The target is the Gsl2172 protein from Gloeobacterales.

Target sequence: MLILNKASVDLCPIRRSRRSGIEVGLKFGDHLFYPCSNFAATEMREAIAFYRSCPGSSLIVSDEDGFQVWCNLPNLETVDAVGEKELSTVAA

Starting binder: SLRKIMEEIIEFVAKEIPDFSPIEINYLYSLMNIATSGGGGAKKARKEFVRLMTEMARPIKFLAQTKKEKRIAKKLEKLVKKLKSQ

Backbone model:
Amino acid sequence: MLILNKASVDLCPIRRSRRSGIEVGLKFGDHLFYPCSNFAATEMREAIAFYRSCPGSSLIVSDEDGFQVWCNLPNLETVDAVGEKELSTVAA
Amino acid sequence: SLRKIMEEIIEFVAKEIPDFSPIEINYLYSLMNIATSGGGGAKKARKEFVRLMTEMARPIKFLAQTKKEKRIAKKLEKLVKKLKSQ
Repeated sequence: MLILNKASVDLCPIRRSRRSGIEVGLKFGDHLFYPCSNFAATEMREAIAFYRSCPGSSLIVSDEDGFQVWCNLPNLETVDAVGEKELSTVAA
Repeated sequence: SLRKIMEEIIEFVAKEIPDFSPIEINYLYSLMNIATSGGGGAKKARKEFVRLMTEMARPIKFLAQTKKEKRIAKKLEKLVKKLKSQ
């Protein structure tokens, strides 16, 4: 598991479903992620345990406040395809 | 060489550490290719690769309980130290 720095990740608008509002997502490689859970800076063990328990791919992102686990959803790509060309140029 | 050490680390973590997803492994290969390209962004990619390996080595050591896990954590520390000496 990599611990990514939140300042270096690429945030983008996403929609989990056709009826949901637009929320902040994370673009990483060819995949989109949504925020699953937050953990305090003292809760690294708990964040890793949550990462391990995810049925799909997940990412750990850190900042000065703690750890976030972001989860992958394949259908998030449909929101990204709605004319956001700048989102498709992000490597990382 | 820098590329050989980076490849050795990526292959080691992919084989021995189950906490790495294919998405994360592919990202490490991408950083290595940029870092060894000689182009713009190579220094930044190298710095990020070193930071990621350094920051990952700590939780791997922290969580190691079995003899096998402790051996893996020690080997990872050696590889990261070798990487930093390049």

Every structure and binding effect described here is computed, and none has been measured.

## Candidate 1

Arginine 3 to lysine, glutamate 7 to lysine, glutamate 55 to isoleucine and proline 59 to asparagine lower predicted affinity relative to the starting template. Both lysines, in helix 1, stay clear of the target. In helix 3, Ile55 sits closer against target Ile3, but Asn59 gives up proline's contact with target Met1. A polar amide may suit these greasy surroundings poorly.

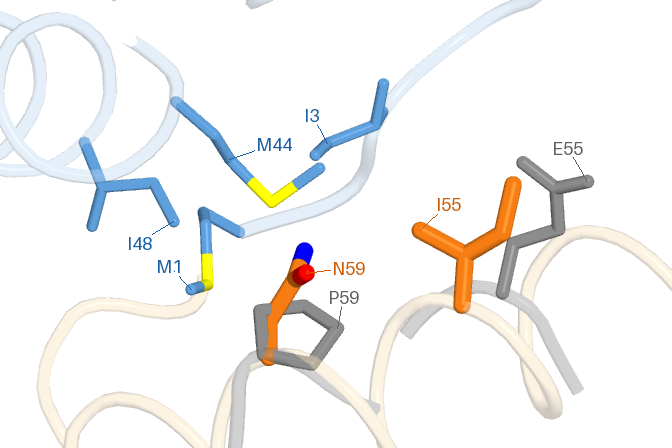
Proline 59 to asparagine and glutamate 55 to isoleucine near target Met1, Ile3 and Met44, with old side chains gray, new ones orange and the target blue. Each close-up shows one of several predicted models, with close polar atoms joined by dashes; the discussion ignores those that don't recur across predictions.

## Candidate 2

Isoleucine 23 to phenylalanine with leucine 28 to tryptophan greatly weakens predicted binding. In the template's helix 2, Ile23 nestles against target Phe28, His31 and Phe33, and Leu28 meets target Leu2. The candidate cannot be placed reliably, perhaps because the larger rings do not fit.

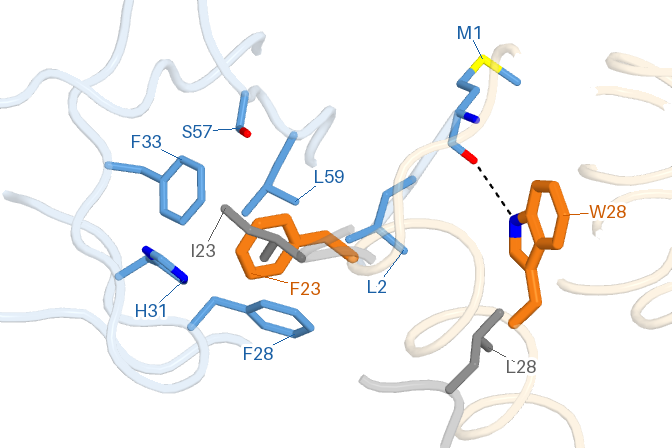
Isoleucine 23 to phenylalanine and leucine 28 to tryptophan near target Leu2, Phe28, His31 and Phe33.

## Candidate 3

With aspartate 19 to glutamate, phenylalanine 20 to isoleucine, glutamate 24 to phenylalanine and lysine 47 to glutamate, the binder is predicted to bind less strongly. It docks differently: its loop at 19 and 20 leaves target Met1 for the area around Asn5. Phenylalanine cannot reproduce the hydrogen bonds from binder Glu24 to target Tyr51 and the Leu2 backbone, which may explain the move. Position 47 stays uninvolved.

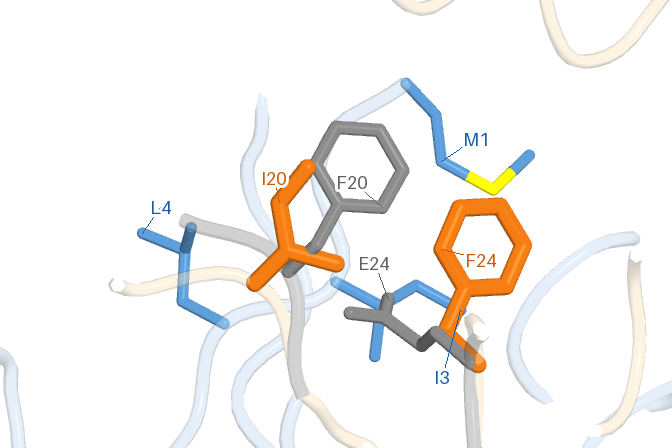
Glutamate 24 to phenylalanine and phenylalanine 20 to isoleucine near target Met1, Ile3 and Leu4, with the template overlaid on the candidate's pose.

## Candidate 4

Set against the template, phenylalanine 20 to glutamine with phenylalanine 62 to isoleucine gives about the same predicted binding. Gln20 loses contact with target Leu2 but hydrogen-bonds to the Met1 backbone, while Ile62, in helix 3, leaves target Arg45. Binder Asp19 loses its backbone bond to target Met1 and its salt bridge to Arg52. The new bond may offset these losses, but the template stays.

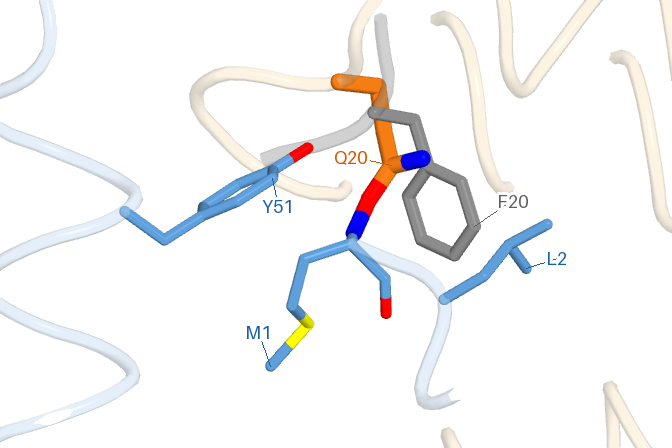
Phenylalanine 20 to glutamine near target Met1, Leu2 and Tyr51.

## Candidate 5

Here is what aspartate 19 to glutamate, arginine 51 to asparagine, glutamate 55 to tryptophan and phenylalanine 62 to leucine do: they lower predicted affinity. Glu19 preserves aspartate's interactions, and Trp55 rests on target Ile3. However, Asn51 no longer reaches the target, Leu62 only grazes target Arg45, and binder Glu24 packs less against target Tyr51. These small losses may add up.

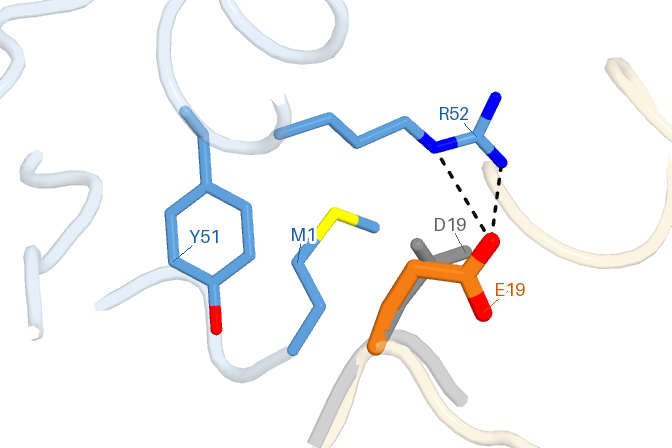
Aspartate 19 to glutamate near target Met1, Tyr51 and Arg52.

## Candidate 6

With methionine 56 to aspartate and proline 59 to isoleucine, predicted affinity increases. Proline contacts only target Met1, whereas Ile59 also reaches Ile3 and Met44, plausibly burying more hydrophobic surface. Asp56 settles against target Met1, binder Glu55 closes on target Ile3, and binder Arg51 hydrogen-bonds to that residue's backbone. The two helix 3 changes are not tested separately, and both enter the new template.

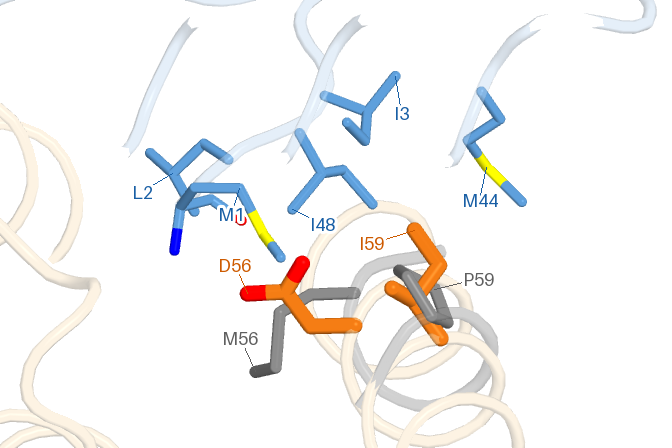
Proline 59 to isoleucine and methionine 56 to aspartate near target Met1, Ile3 and Met44.

## Candidate 7

Glutamate 55 to tyrosine with aspartate 56 to tyrosine has little effect on predicted binding. The rings keep the contacts with target Ile3 and Met1, and Tyr55 adds Met44. Binder Asp19 and Leu63 meanwhile lose packing against target Arg52 and Ile48 respectively. The extra bulk seems tolerated without net gain, and is not kept.

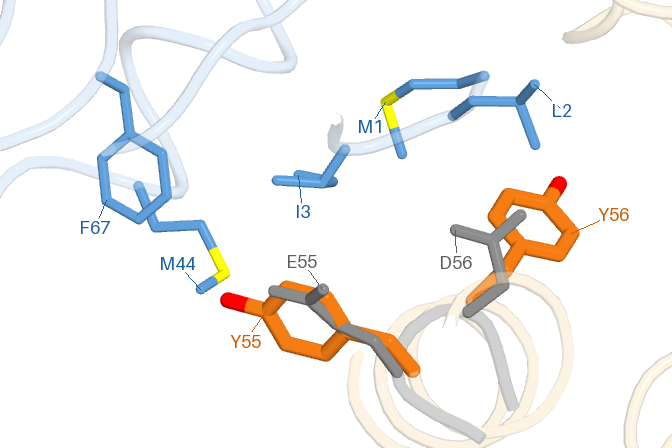
Glutamate 55 and aspartate 56, each to tyrosine, near target Met1, Ile3 and Met44.

## Candidate 8

With leucine 28 to valine and leucine 52 to phenylalanine, the candidate is expected to bind less strongly. Both positions still meet target Leu2, and Phe52, in helix 3, adds target Leu4. Further contacts appear elsewhere, so the contacts do not explain the decline.

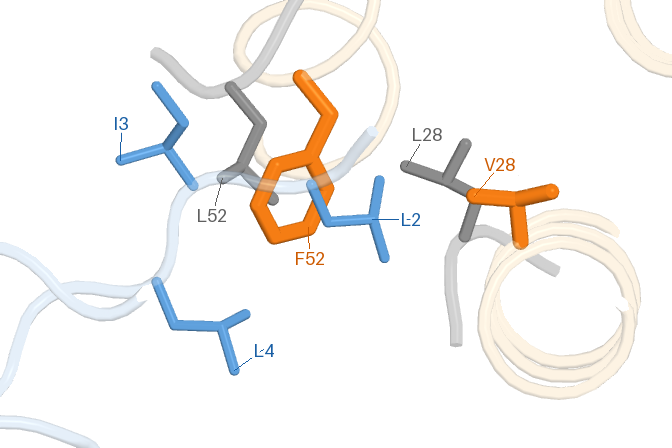
Leucine 52 to phenylalanine and leucine 28 to valine near target Leu2, Ile3 and Leu4.

## Candidate 9

Aspartate 19 to glutamine, isoleucine 23 to valine, tyrosine 27 to phenylalanine and glutamate 55 to aspartate give predicted binding far inferior to the template's. No dependable pose emerges. The changes remove the charge paired with target Arg52 and trim side chains facing target Phe28 and Ile3, and any of this could contribute.

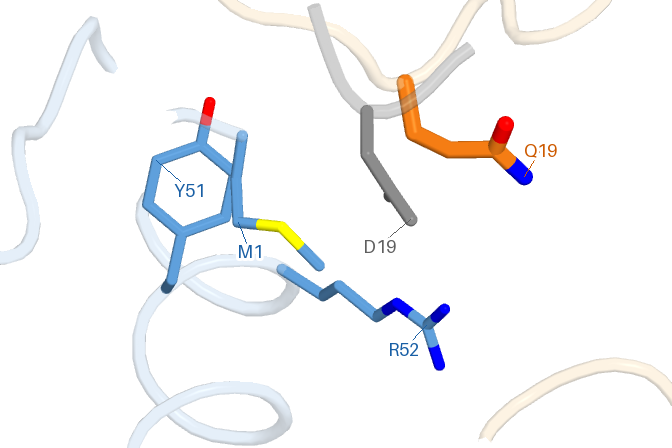
Aspartate 19 to glutamine, overlaid on the template's pose near target Met1, Tyr51 and Arg52.

## Candidate 10

Isoleucine 23 to alanine and leucine 52 to tyrosine sharply lower predicted affinity. The binder's position becomes uncertain. Alanine is probably too small to cover the target's aromatic patch at Phe28, His31 and Phe33, while tyrosine brings bulk and a hydroxyl toward target Leu2.

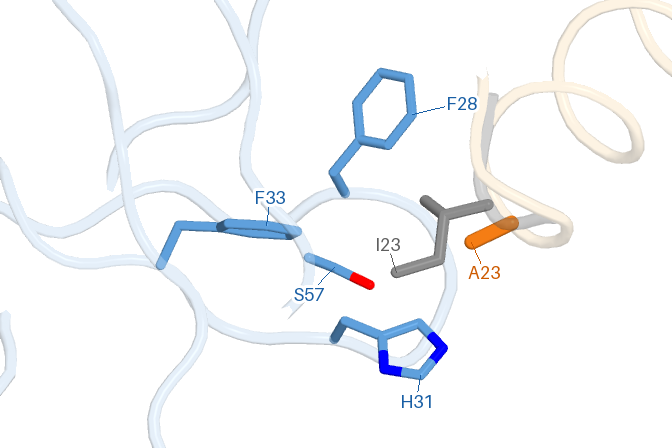
Isoleucine 23 to alanine, overlaid on the template's pose near target Phe28, His31 and Phe33.

## Candidate 11

With aspartate 19 to glutamate, glutamate 24 to histidine, aspartate 56 to valine and isoleucine 59 to aspartate, predicted affinity falls steeply. The pose shifts, moving Glu19 to target Asn5 and loosening position 56 from target Met1. Asp59 takes over the hydrogen bonds to target Leu2 and Tyr51 that binder Glu24 made. This suggests that the site attracts a carboxylate, here at the cost of Ile59's hydrophobic contacts.

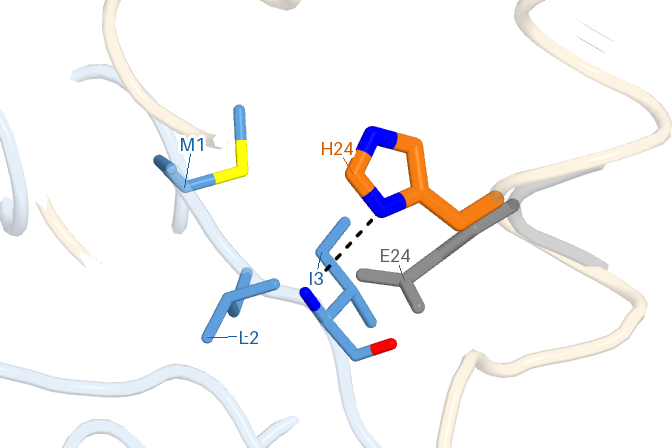
Glutamate 24 to histidine near target Met1, Leu2 and Ile3, with the template overlaid on the candidate's pose.

## Candidate 12

Serine 21 to proline, glutamate 24 to glutamine, glutamate 55 to aspartate and leucine 63 to alanine severely weaken predicted binding. No arrangement is convincing. Gln24 lacks glutamate's charge, proline constrains the binder's loop, and alanine removes most of a helix 3 side chain that lay against target Arg45 and Ile48. Their shares cannot be separated.

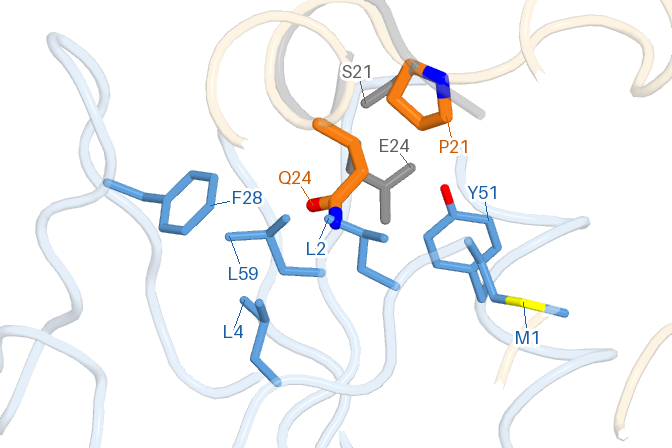
Glutamate 24 to glutamine and serine 21 to proline, overlaid on the template's pose near target Leu2, Tyr51 and Leu59.

## Candidate 13

With arginine 3 to lysine and isoleucine 59 to asparagine, the binder is expected to bind less strongly. Position 3 remains away from the target, making position 59 the likely cause. Asn59 leaves target Met1 and only brushes Ile3 and Met44, and binder Glu55 slips off target Ile3. As in candidate 1, an amide seems a poor match for this hydrophobic patch.

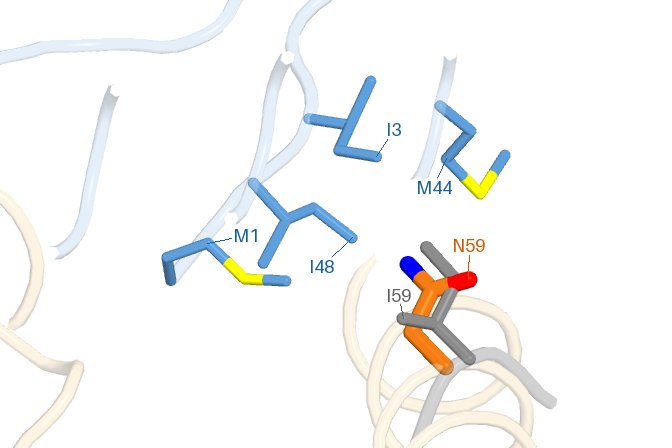
Isoleucine 59 to asparagine near target Met1, Ile3 and Met44.

## Candidate 14

Compared with the template, aspartate 19 to glutamate, tyrosine 27 to tryptophan, glutamate 48 to isoleucine and glutamate 55 to tyrosine give much poorer predicted binding. Glu19 and Tyr55 retain their partners, and Ile48 makes no lasting contact. Trp27, in helix 2, trades target Leu4 for Leu2, while binder Leu52 loses target Leu2 and binder Arg51 loses its hydrogen bond. The larger ring may be displacing helix 3.

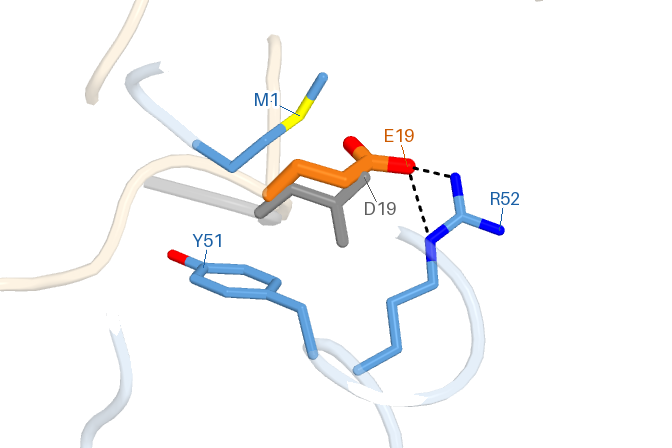
Aspartate 19 to glutamate near target Met1, Tyr51 and Arg52.

## Candidate 15

Aspartate 19 to serine, glutamate 55 to threonine, aspartate 56 to alanine and phenylalanine 62 to tyrosine greatly lower predicted affinity. Ser19 keeps the backbone hydrogen bonds but cannot form a salt bridge with target Arg52. Ala56 scarcely reaches target Met1, and binder Arg51 again loses its bond, while Thr55 and Tyr62 hold their contacts. Removing acids beside target Arg52 and the likely positive amino terminus may be costly.

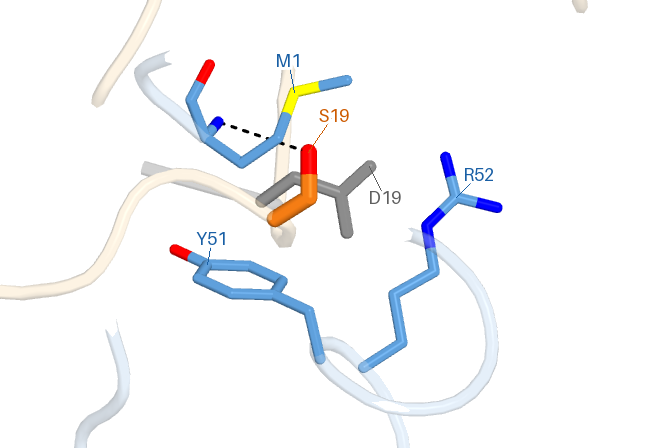
Aspartate 19 to serine near target Met1, Tyr51 and Arg52.

## Candidate 16

With glutamate 24 to arginine and glutamate 55 to leucine, predicted affinity drops sharply. The complex has no trustworthy pose. Since position 55 accepts tyrosine in candidate 7, suspicion falls on Arg24, a long, positive hydrogen-bond donor where target Tyr51 and the Leu2 backbone appear to need an acceptor.

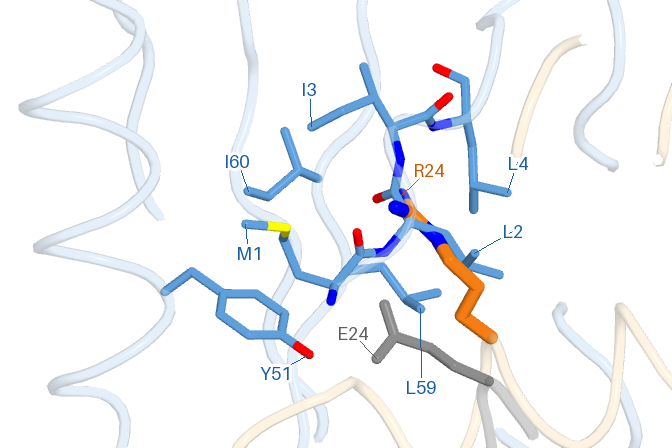
Glutamate 24 to arginine, overlaid on the template's pose near target Leu2, Tyr51 and Leu59.

## Candidate 17

Leucine 52 to histidine with phenylalanine 62 to tyrosine weakens predicted binding. His52 still meets target Leu2, and Tyr62 adds target Met44. Despite new bonds to the target's Met1 backbone, binder Asp19 loses its own, Phe20 leaves target Leu2, and Glu24 loses its bond to target Tyr51. A polar ring beside target Leu2 may unsettle this network.

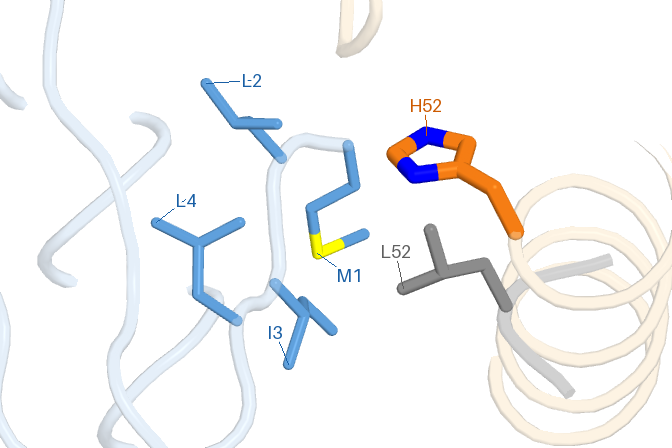
Leucine 52 to histidine near target Leu2, Ile3 and Leu4.

## Candidate 18

With isoleucine 17 to histidine, serine 21 to asparagine, glutamate 55 to valine and glutamine 65 to lysine, the candidate is predicted to bind more strongly. In the binder's loop, Ser21 only skims target Tyr51, whereas Asn21 lies against target Ser57 and hydrogen-bonds to the Ser58 backbone. Val55 offers target Ile3 a nonpolar partner, and binder Asp56 bonds to the target's Met1 backbone. His17 hardly contacts the target, and Lys65 stays clear. Asn21 is a plausible contributor, though not isolated, and all four changes enter the template.

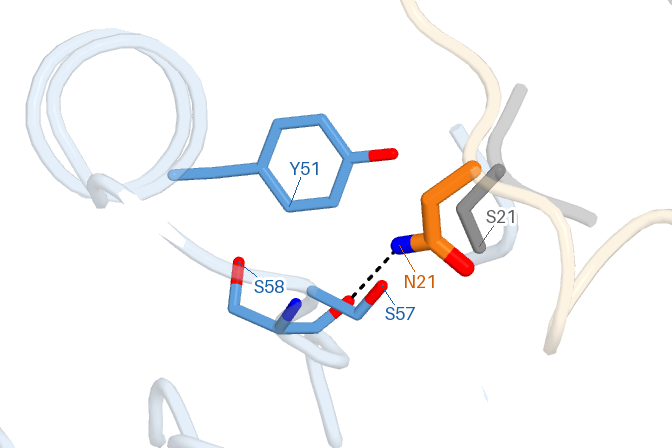
Serine 21 to asparagine near target Tyr51, Ser57 and Ser58.

## Candidate 19

Against this template, phenylalanine 20 to aspartate with leucine 28 to valine gives far inferior predicted binding. No reliable pose is found. Both original residues cover target Leu2, and Phe20 also covers Met1. Neutral glutamine is tolerated at 20 in candidate 4, so a charge there may be the problem, although Val28 also appears in the weaker candidate 8.

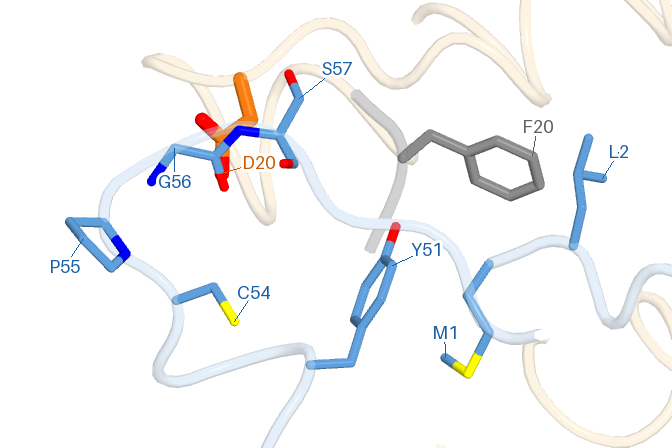
Phenylalanine 20 to aspartate, overlaid on the template's pose near target Met1, Leu2 and Tyr51.

## What the target wants

The best design is candidate 18, which retains candidate 6's changes. It has a confidently modelled interface and far better predicted binding than the start.

Final binder: SLRKIMEEIIEFVAKEHPDFNPIEINYLYSLMNIATSGGGGAKKARKEFVRLMTVDARIIKFLAKTKKEKRIAKKLEKLVKKLKSQ

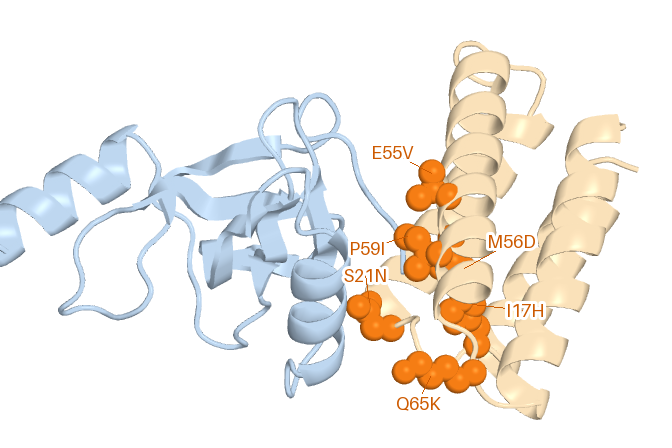
The final complex, with the target pale blue, the binder pale orange and side chains that differ from the start as orange spheres.

The predictions favor a binder that surrounds the target's first few residues, covering their greasy side chains and hydrogen-bonding to their backbone. Binder Phe20, Leu28 and Leu52 cover target Leu2, while Val55 and Ile59 meet target Ile3, with Ile59 extending to Met1, Met44 and Ile48. Binder Ile23 and Tyr27 sit against the aromatic patch around target Phe28.

On the polar side, the predictions favor Glu24 as an acceptor for target Leu2 and Tyr51, and an acid at binder position 19 facing target Arg52. Binder Asn21, Arg51 and Asp56 add bonds to the target's backbone. Positions 55, 56 and 62 allow some variety.

Things to avoid are replacing binder Glu24, resizing Ile23, and putting a ring at 52, a charge at 20 or a polar side chain at 59. Each appears only in candidates predicted to bind more weakly, though always alongside other changes.